# Nanobody design against an Enterobacterales tail fiber assembly protein

The target is a tail fiber assembly protein from Enterobacterales.

Target sequence: MIKINAEKHRQFLAGQVRKQRDERLSSSDGKMATDSPFDKAAWSTYRQNLRNITEQEGFPEKIIWPIEPR

Starting nanobody, numbered sequentially along the chain: QVQLQESGGGLVQAGGSLRLSCAASGRTDSIDIMGWFRKAPGKEREFVAAIDWSTDRIYYADSVKGRFAFSRDNAKNTVYLQMNSLKPEDTAVYYCVALEIYRVGRGLYDPKLYWGQGTQVTVSS

This is the structural model for those sequences.
């Protein structure tokens, strides 16, 4: 009983994390249009961290959200 | 831990040339991008030129293409900037910059910038 409710709660959190990840990816699309390879690498790393958000050990309950460059 | 040591700055007449050098020491195997920024009084710092070590590609800002040439030694711990056809607007402090991308956890990477002390380039008309 409690284990089943905990798993449904975990699935809900996972959905919310994926939704927020997708929003952050979308809002960063324009940042890849830069002449500086330093800026491009920083934004590419940020976006890759977002794509890999489900691989964090704390997923989905304890997420370390990537911080935007700058 | 990466340390960057610049050299080669100075005073030169317009149309002249200078060659900047930057030596990296410490944990240089981990550097992903190495290159140059410049800062002129009253302006934001500006990307100049860099190499991405993972692709071996060299990049230039539009303002310096055809005039500046980026190169490196075989050990990949020293980079150079040959600056030709210098103009007064190239006057700035030139900084060597390195970027390391390192893993801080499963699925999480962090970019870290290292900056040199800067070398003054002054181009007189």

All structures and binding outcomes here are computational predictions, and none has been measured.

## The CDRs around target residues P37, F38 and T45

The first mutant carries I101E in CDR3 and comes out far behind in the prediction, compared with the reference (the best design so far, here the starting nanobody). I101 only grazes target A41 and T45, yet with glutamate the nanobody cannot be placed reliably. A charge beside these uncharged residues may be costly to strip of water.

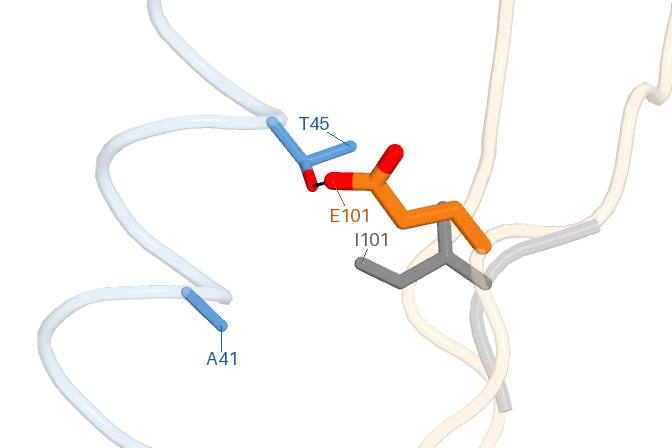
I101E beside target A41 and T45, with the old side chain in gray, the new one in orange and target residues in blue. Dashes in these pictures mark polar contacts in a single prediction; the discussion ignores those that don't recur across predictions.

A50Y, in CDR2, is predicted to weaken binding greatly. The alanine methyl group rests against target F38, whereas the tyrosine mutant yields no trustworthy complex. There is probably no room for a second ring here.

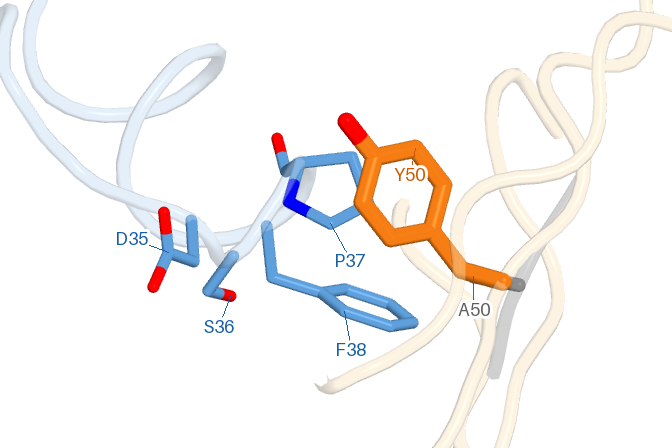
A50Y laid onto the reference pose, with target D35, S36, P37 and F38.

With I33W in CDR1, the modelled interface deteriorates sharply. Isoleucine fits against target P37 and F38, and with tryptophan the binding position becomes uncertain. Both side chains are hydrophobic, so excess bulk is the likely problem.

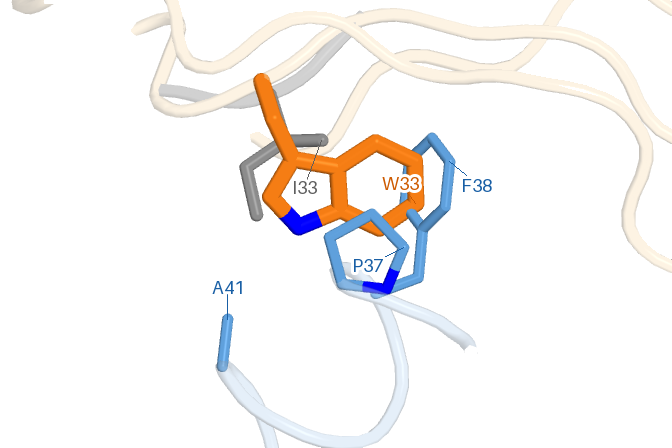
I33W laid onto the reference pose, with target P37, F38 and A41.

The CDR2 replacement Y59M leaves predicted binding essentially unchanged. Methionine lies against target P37 as tyrosine does, suggesting that this contact needs no aromatic ring. The starting design remains the reference.

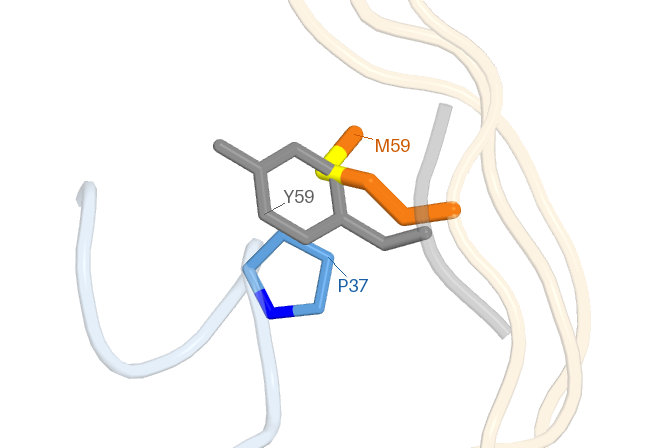
Y59M next to target P37.

## CDR3 and CDR1, from target E57 to F38

When R106K and D110G are combined in CDR3, predicted binding is greatly reduced. In the reference, R106 lies against target E57 and D110 brushes target T45, but the mutant has no dependable placement. Lysine keeps the positive charge, while glycine removes a negative one and may loosen the loop. This mutant alone cannot separate their effects.

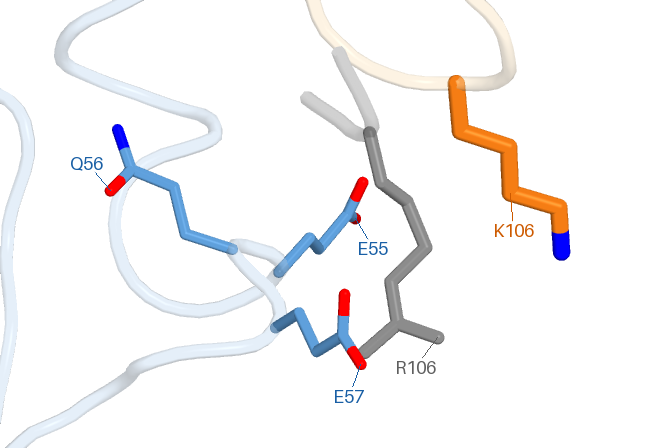
R106K with target E55, Q56 and E57.

G35F in CDR1 together with Y109R in CDR3 comes out far behind in the prediction. Nanobody G35 is just within reach of target F38, and the Y109 backbone forms a hydrogen bond to target N49. No reliable complex emerges after the change. Phenylalanine could crowd F38, or arginine could disturb the loop that presents the backbone bond.

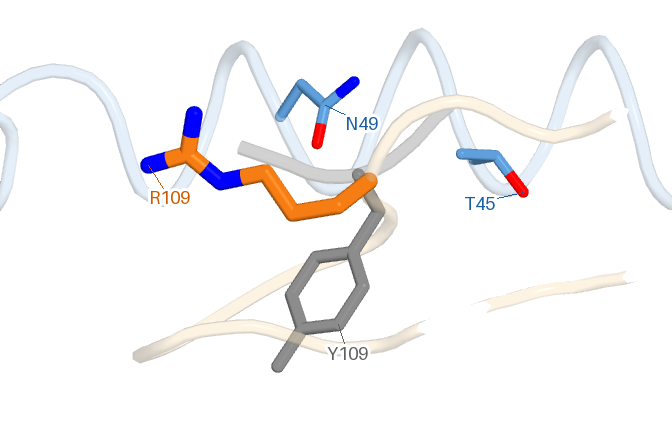
Y109R laid onto the reference pose, with target T45 and N49.

Pairing I33A in CDR1 with V104K in CDR3 is predicted to weaken binding. Alanine gives up the contact with target P37 and keeps only a faint one with F38, while neither residue at 104 engages the target steadily. Elsewhere, nanobody A50 gains target P37, L108 gains target Q56, and P111 shifts from target A42 to T45. Lost hydrophobic contact at 33 is a plausible cause, although the lysine may contribute.

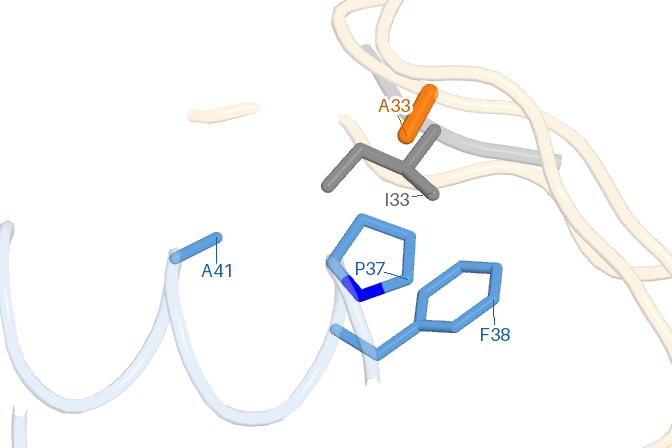
I33A with target P37, F38 and A41.

## CDR2 at and beyond the contact surface

With Y59F, predicted binding stays about level. Phenylalanine keeps the contact with target P37, so the tyrosine hydroxyl appears to add little.

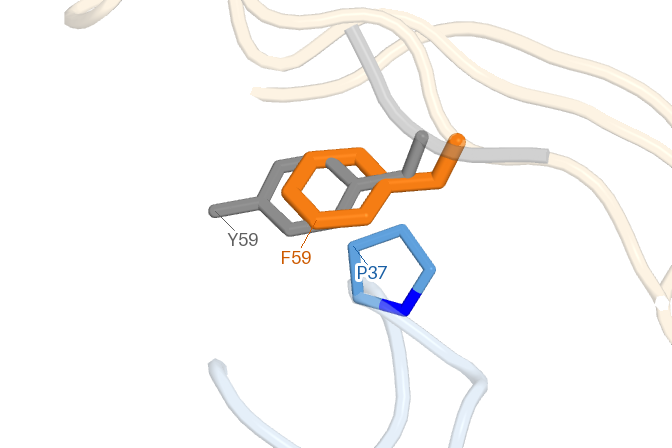
Y59F next to target P37.

The double replacement W53I and S54R makes no appreciable difference to predicted binding. Neither position has a lasting target contact before or after, which probably explains why such large chemical changes are tolerated. The reference is still the starting design.

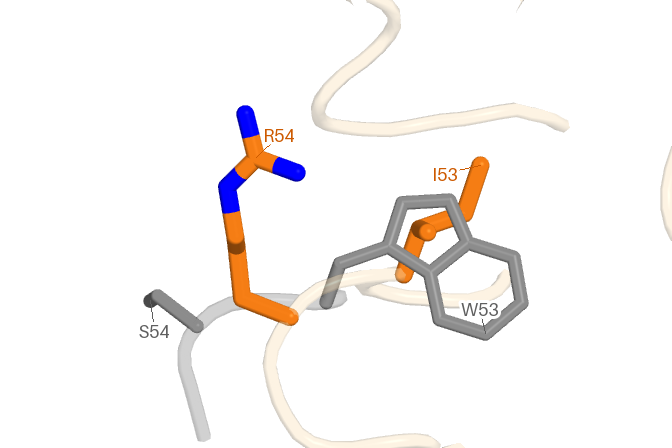
W53I and S54R, with no target residue close enough to be drawn.

## CDR3 along the target helix and the Q56–E57 loop

With P111V and L113R in CDR3, the modelled interface improves. P111 sits against target A42, whereas valine meets T45. L113 skims target F38, and the longer arginine also reaches lightly to D39 and A42. Nanobody L99 gains a contact with target A41 as well.

Removing proline may let the loop settle differently along the helix, and arginine brings a positive charge near acidic D39. Neither replacement can be credited alone, and both enter the new reference.

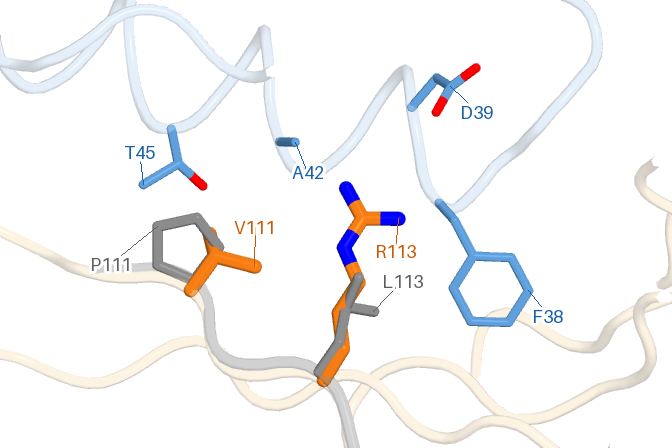
P111V and L113R with target F38, D39, A42 and T45.

The L108I mutant roughly ties with this reference in the prediction and is not kept. Leucine contacts target N49 and I64, while isoleucine keeps I64 and trades N49 for Q56. Rearranging a hydrophobic side chain of the same size seems to offer no net gain.

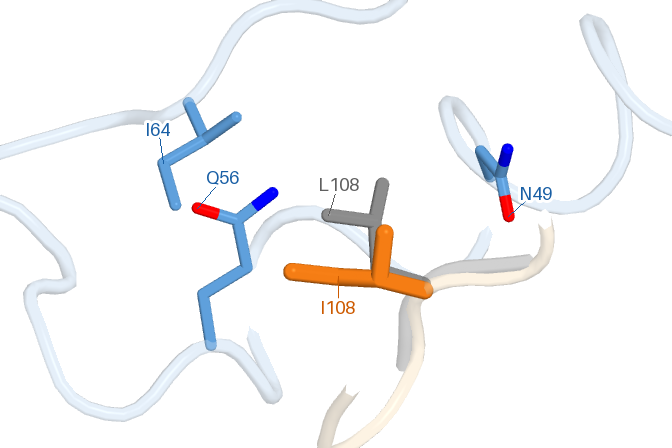
L108I with target N49, Q56 and I64.

At the same position, L108R is predicted to strengthen binding. Arginine also keeps target I64 and exchanges N49 for Q56. Because isoleucine makes the same exchange without benefit, these contacts do not explain the gain. Greater reach or a positive charge near the target's acidic E55 and E57 may help, although no salt bridge from R108 is seen. L108R joins the reference.

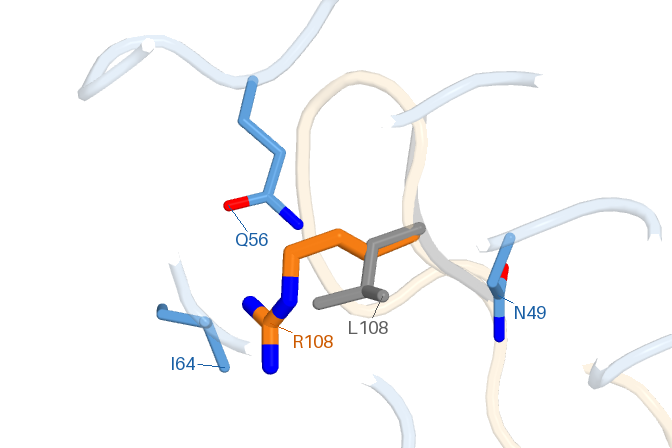
L108R with target N49, Q56 and I64.

R106K on its own leaves predicted binding about the same. In this reference, arginine donates a hydrogen bond to the backbone of target E55 and lies against E57, forming a salt bridge with it. Lysine makes only glancing contact with E55 and Q56. The specific arginine contacts thus seem dispensable, at least while the charge remains. This casts suspicion on D110G in the earlier pair, though that mutant has a different background. R106 stays.

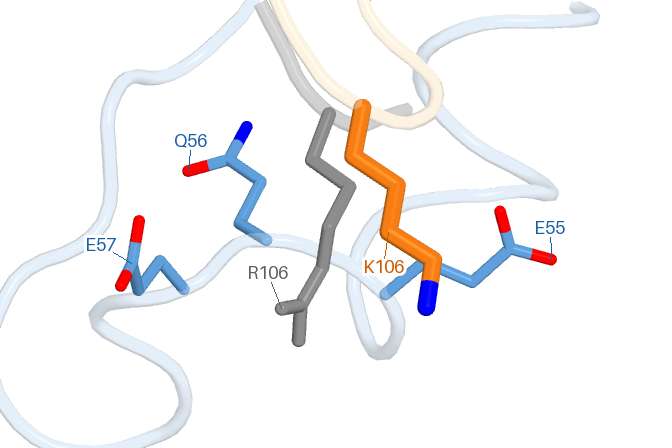
R106K with target E55, Q56 and E57.

## CDR2 beside target D35 and P37

Y59G comes out ahead in the prediction. The tyrosine ring rests on target P37, whereas glycine has only marginal contact with D35 and P37. The gains appear elsewhere: nanobody I33 reaches target A41, A50 meets target P37, and framework K65 forms a salt bridge with target D35. In exchange, R113 loses the close contact with target F38 and the salt bridge to D39 that it has in the reference.

Since methionine and phenylalanine at 59 are both neutral, the benefit may come from clearing away bulk so that the target can seat differently against the nanobody. This mutant becomes the reference.

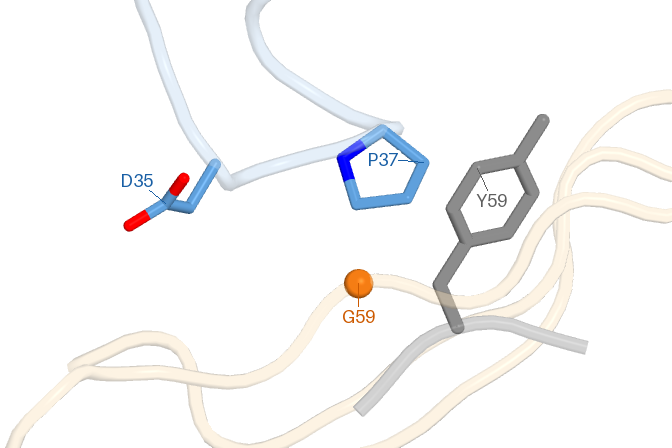
Y59G with target D35 and P37.

## The target E57 edge and the pocket around F38

R106K, now on the background containing G59, has little effect on predicted binding. The hydrogen bond to the target E55 backbone and the contact with E57 give way to a light touch on E55. Either basic residue appears acceptable at this acidic edge, and the reference keeps arginine.

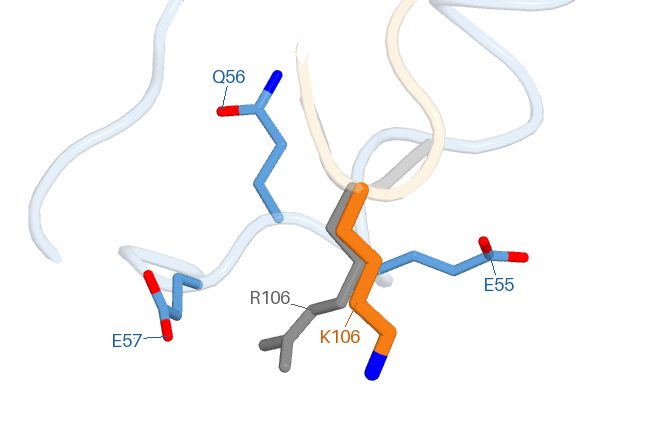
R106K with target E55, Q56 and E57.

With V97Y and R106N together in CDR3, the modelled interface deteriorates severely. Tyrosine contacts target F38 as valine does. Asparagine stays against target E57 but lacks the positive charge and the hydrogen bond to E55. Nanobody Y109 gains target Q48, while L99 loses target A41 and R108 loses target I64. A bulky residue at 97 may displace CDR3, and the lost charge may also matter. Neither replacement is isolated, and neither is kept.

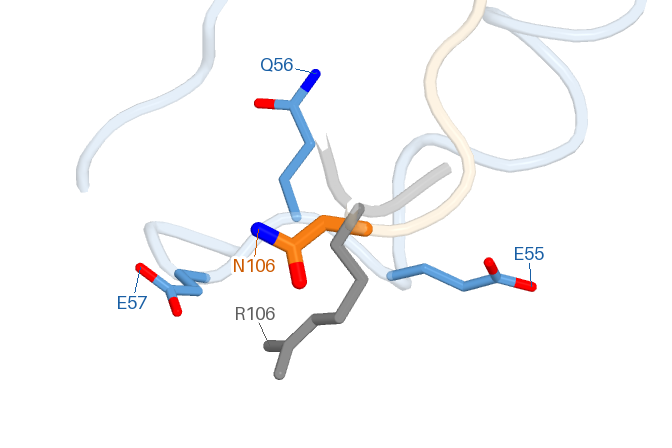
R106N with target E55, Q56 and E57.

Combining G35N in CDR1 with G59K in CDR2 is predicted to weaken binding greatly. In the reference, nanobody G35 grazes target F38 and G59 grazes target D35 and P37. The mutant has no well-defined bound arrangement, even though lysine might be expected to suit the nearby aspartate. Either new side chain could fill space that the target needs, and both glycines are retained.

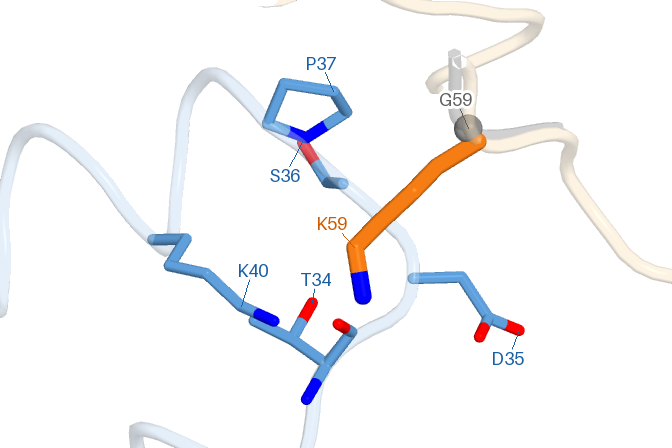
G59K laid onto the reference pose, with target T34, D35, S36, P37 and K40.

## The interface as a whole

The best design overall carries Y59G, L108R, P111V and L113R. It comes out far ahead of the starting nanobody in the prediction, and its interface is modelled with confidence.

Final sequence: QVQLQESGGGLVQAGGSLRLSCAASGRTDSIDIMGWFRKAPGKEREFVAAIDWSTDRIGYADSVKGRFAFSRDNAKNTVYLQMNSLKPEDTAVYYCVALEIYRVGRGRYDVKRYWGQGTQVTVSS

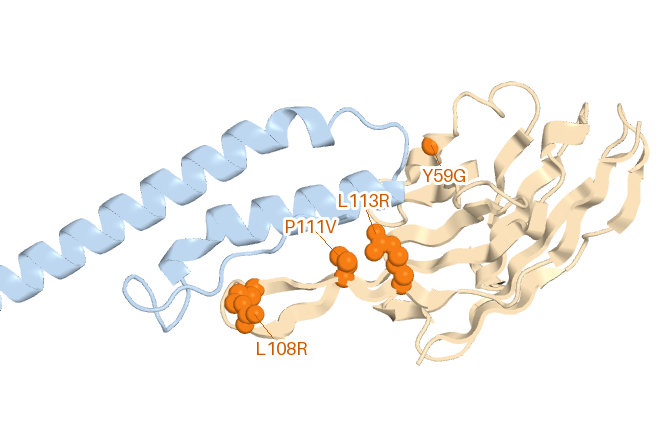
The whole final complex, with the target in pale blue, the nanobody in pale orange and side chains that differ from the start as orange spheres.

The predictions favor a hydrophobic pocket around target F38 and its neighbor P37, built from nanobody I33, A50, V97 and L99 with framework F37 and F47. Size appears to matter here, with a medium aliphatic residue preferred at 33 and a small one at 50. Large aromatics at either position are best avoided. Keeping G35 and V97 also looks prudent, though that evidence comes only from double replacements. At the pocket's rim, glycine at 59 is favored over larger residues and is accompanied by a salt bridge from K65 to target D35.

CDR3 carries the rest of the modelled interface. The backbones of G107 and Y109 form hydrogen bonds to target N52 and N49, respectively, so the loop's shape is probably worth protecting. The predictions favor arginine at 108 against target Q56 and I64, and V111 against target T45 in combination with R113. They accept either arginine or lysine at 106, beside target E55 and E57, and they argue against glutamate at 101 and, less directly, glycine at 110.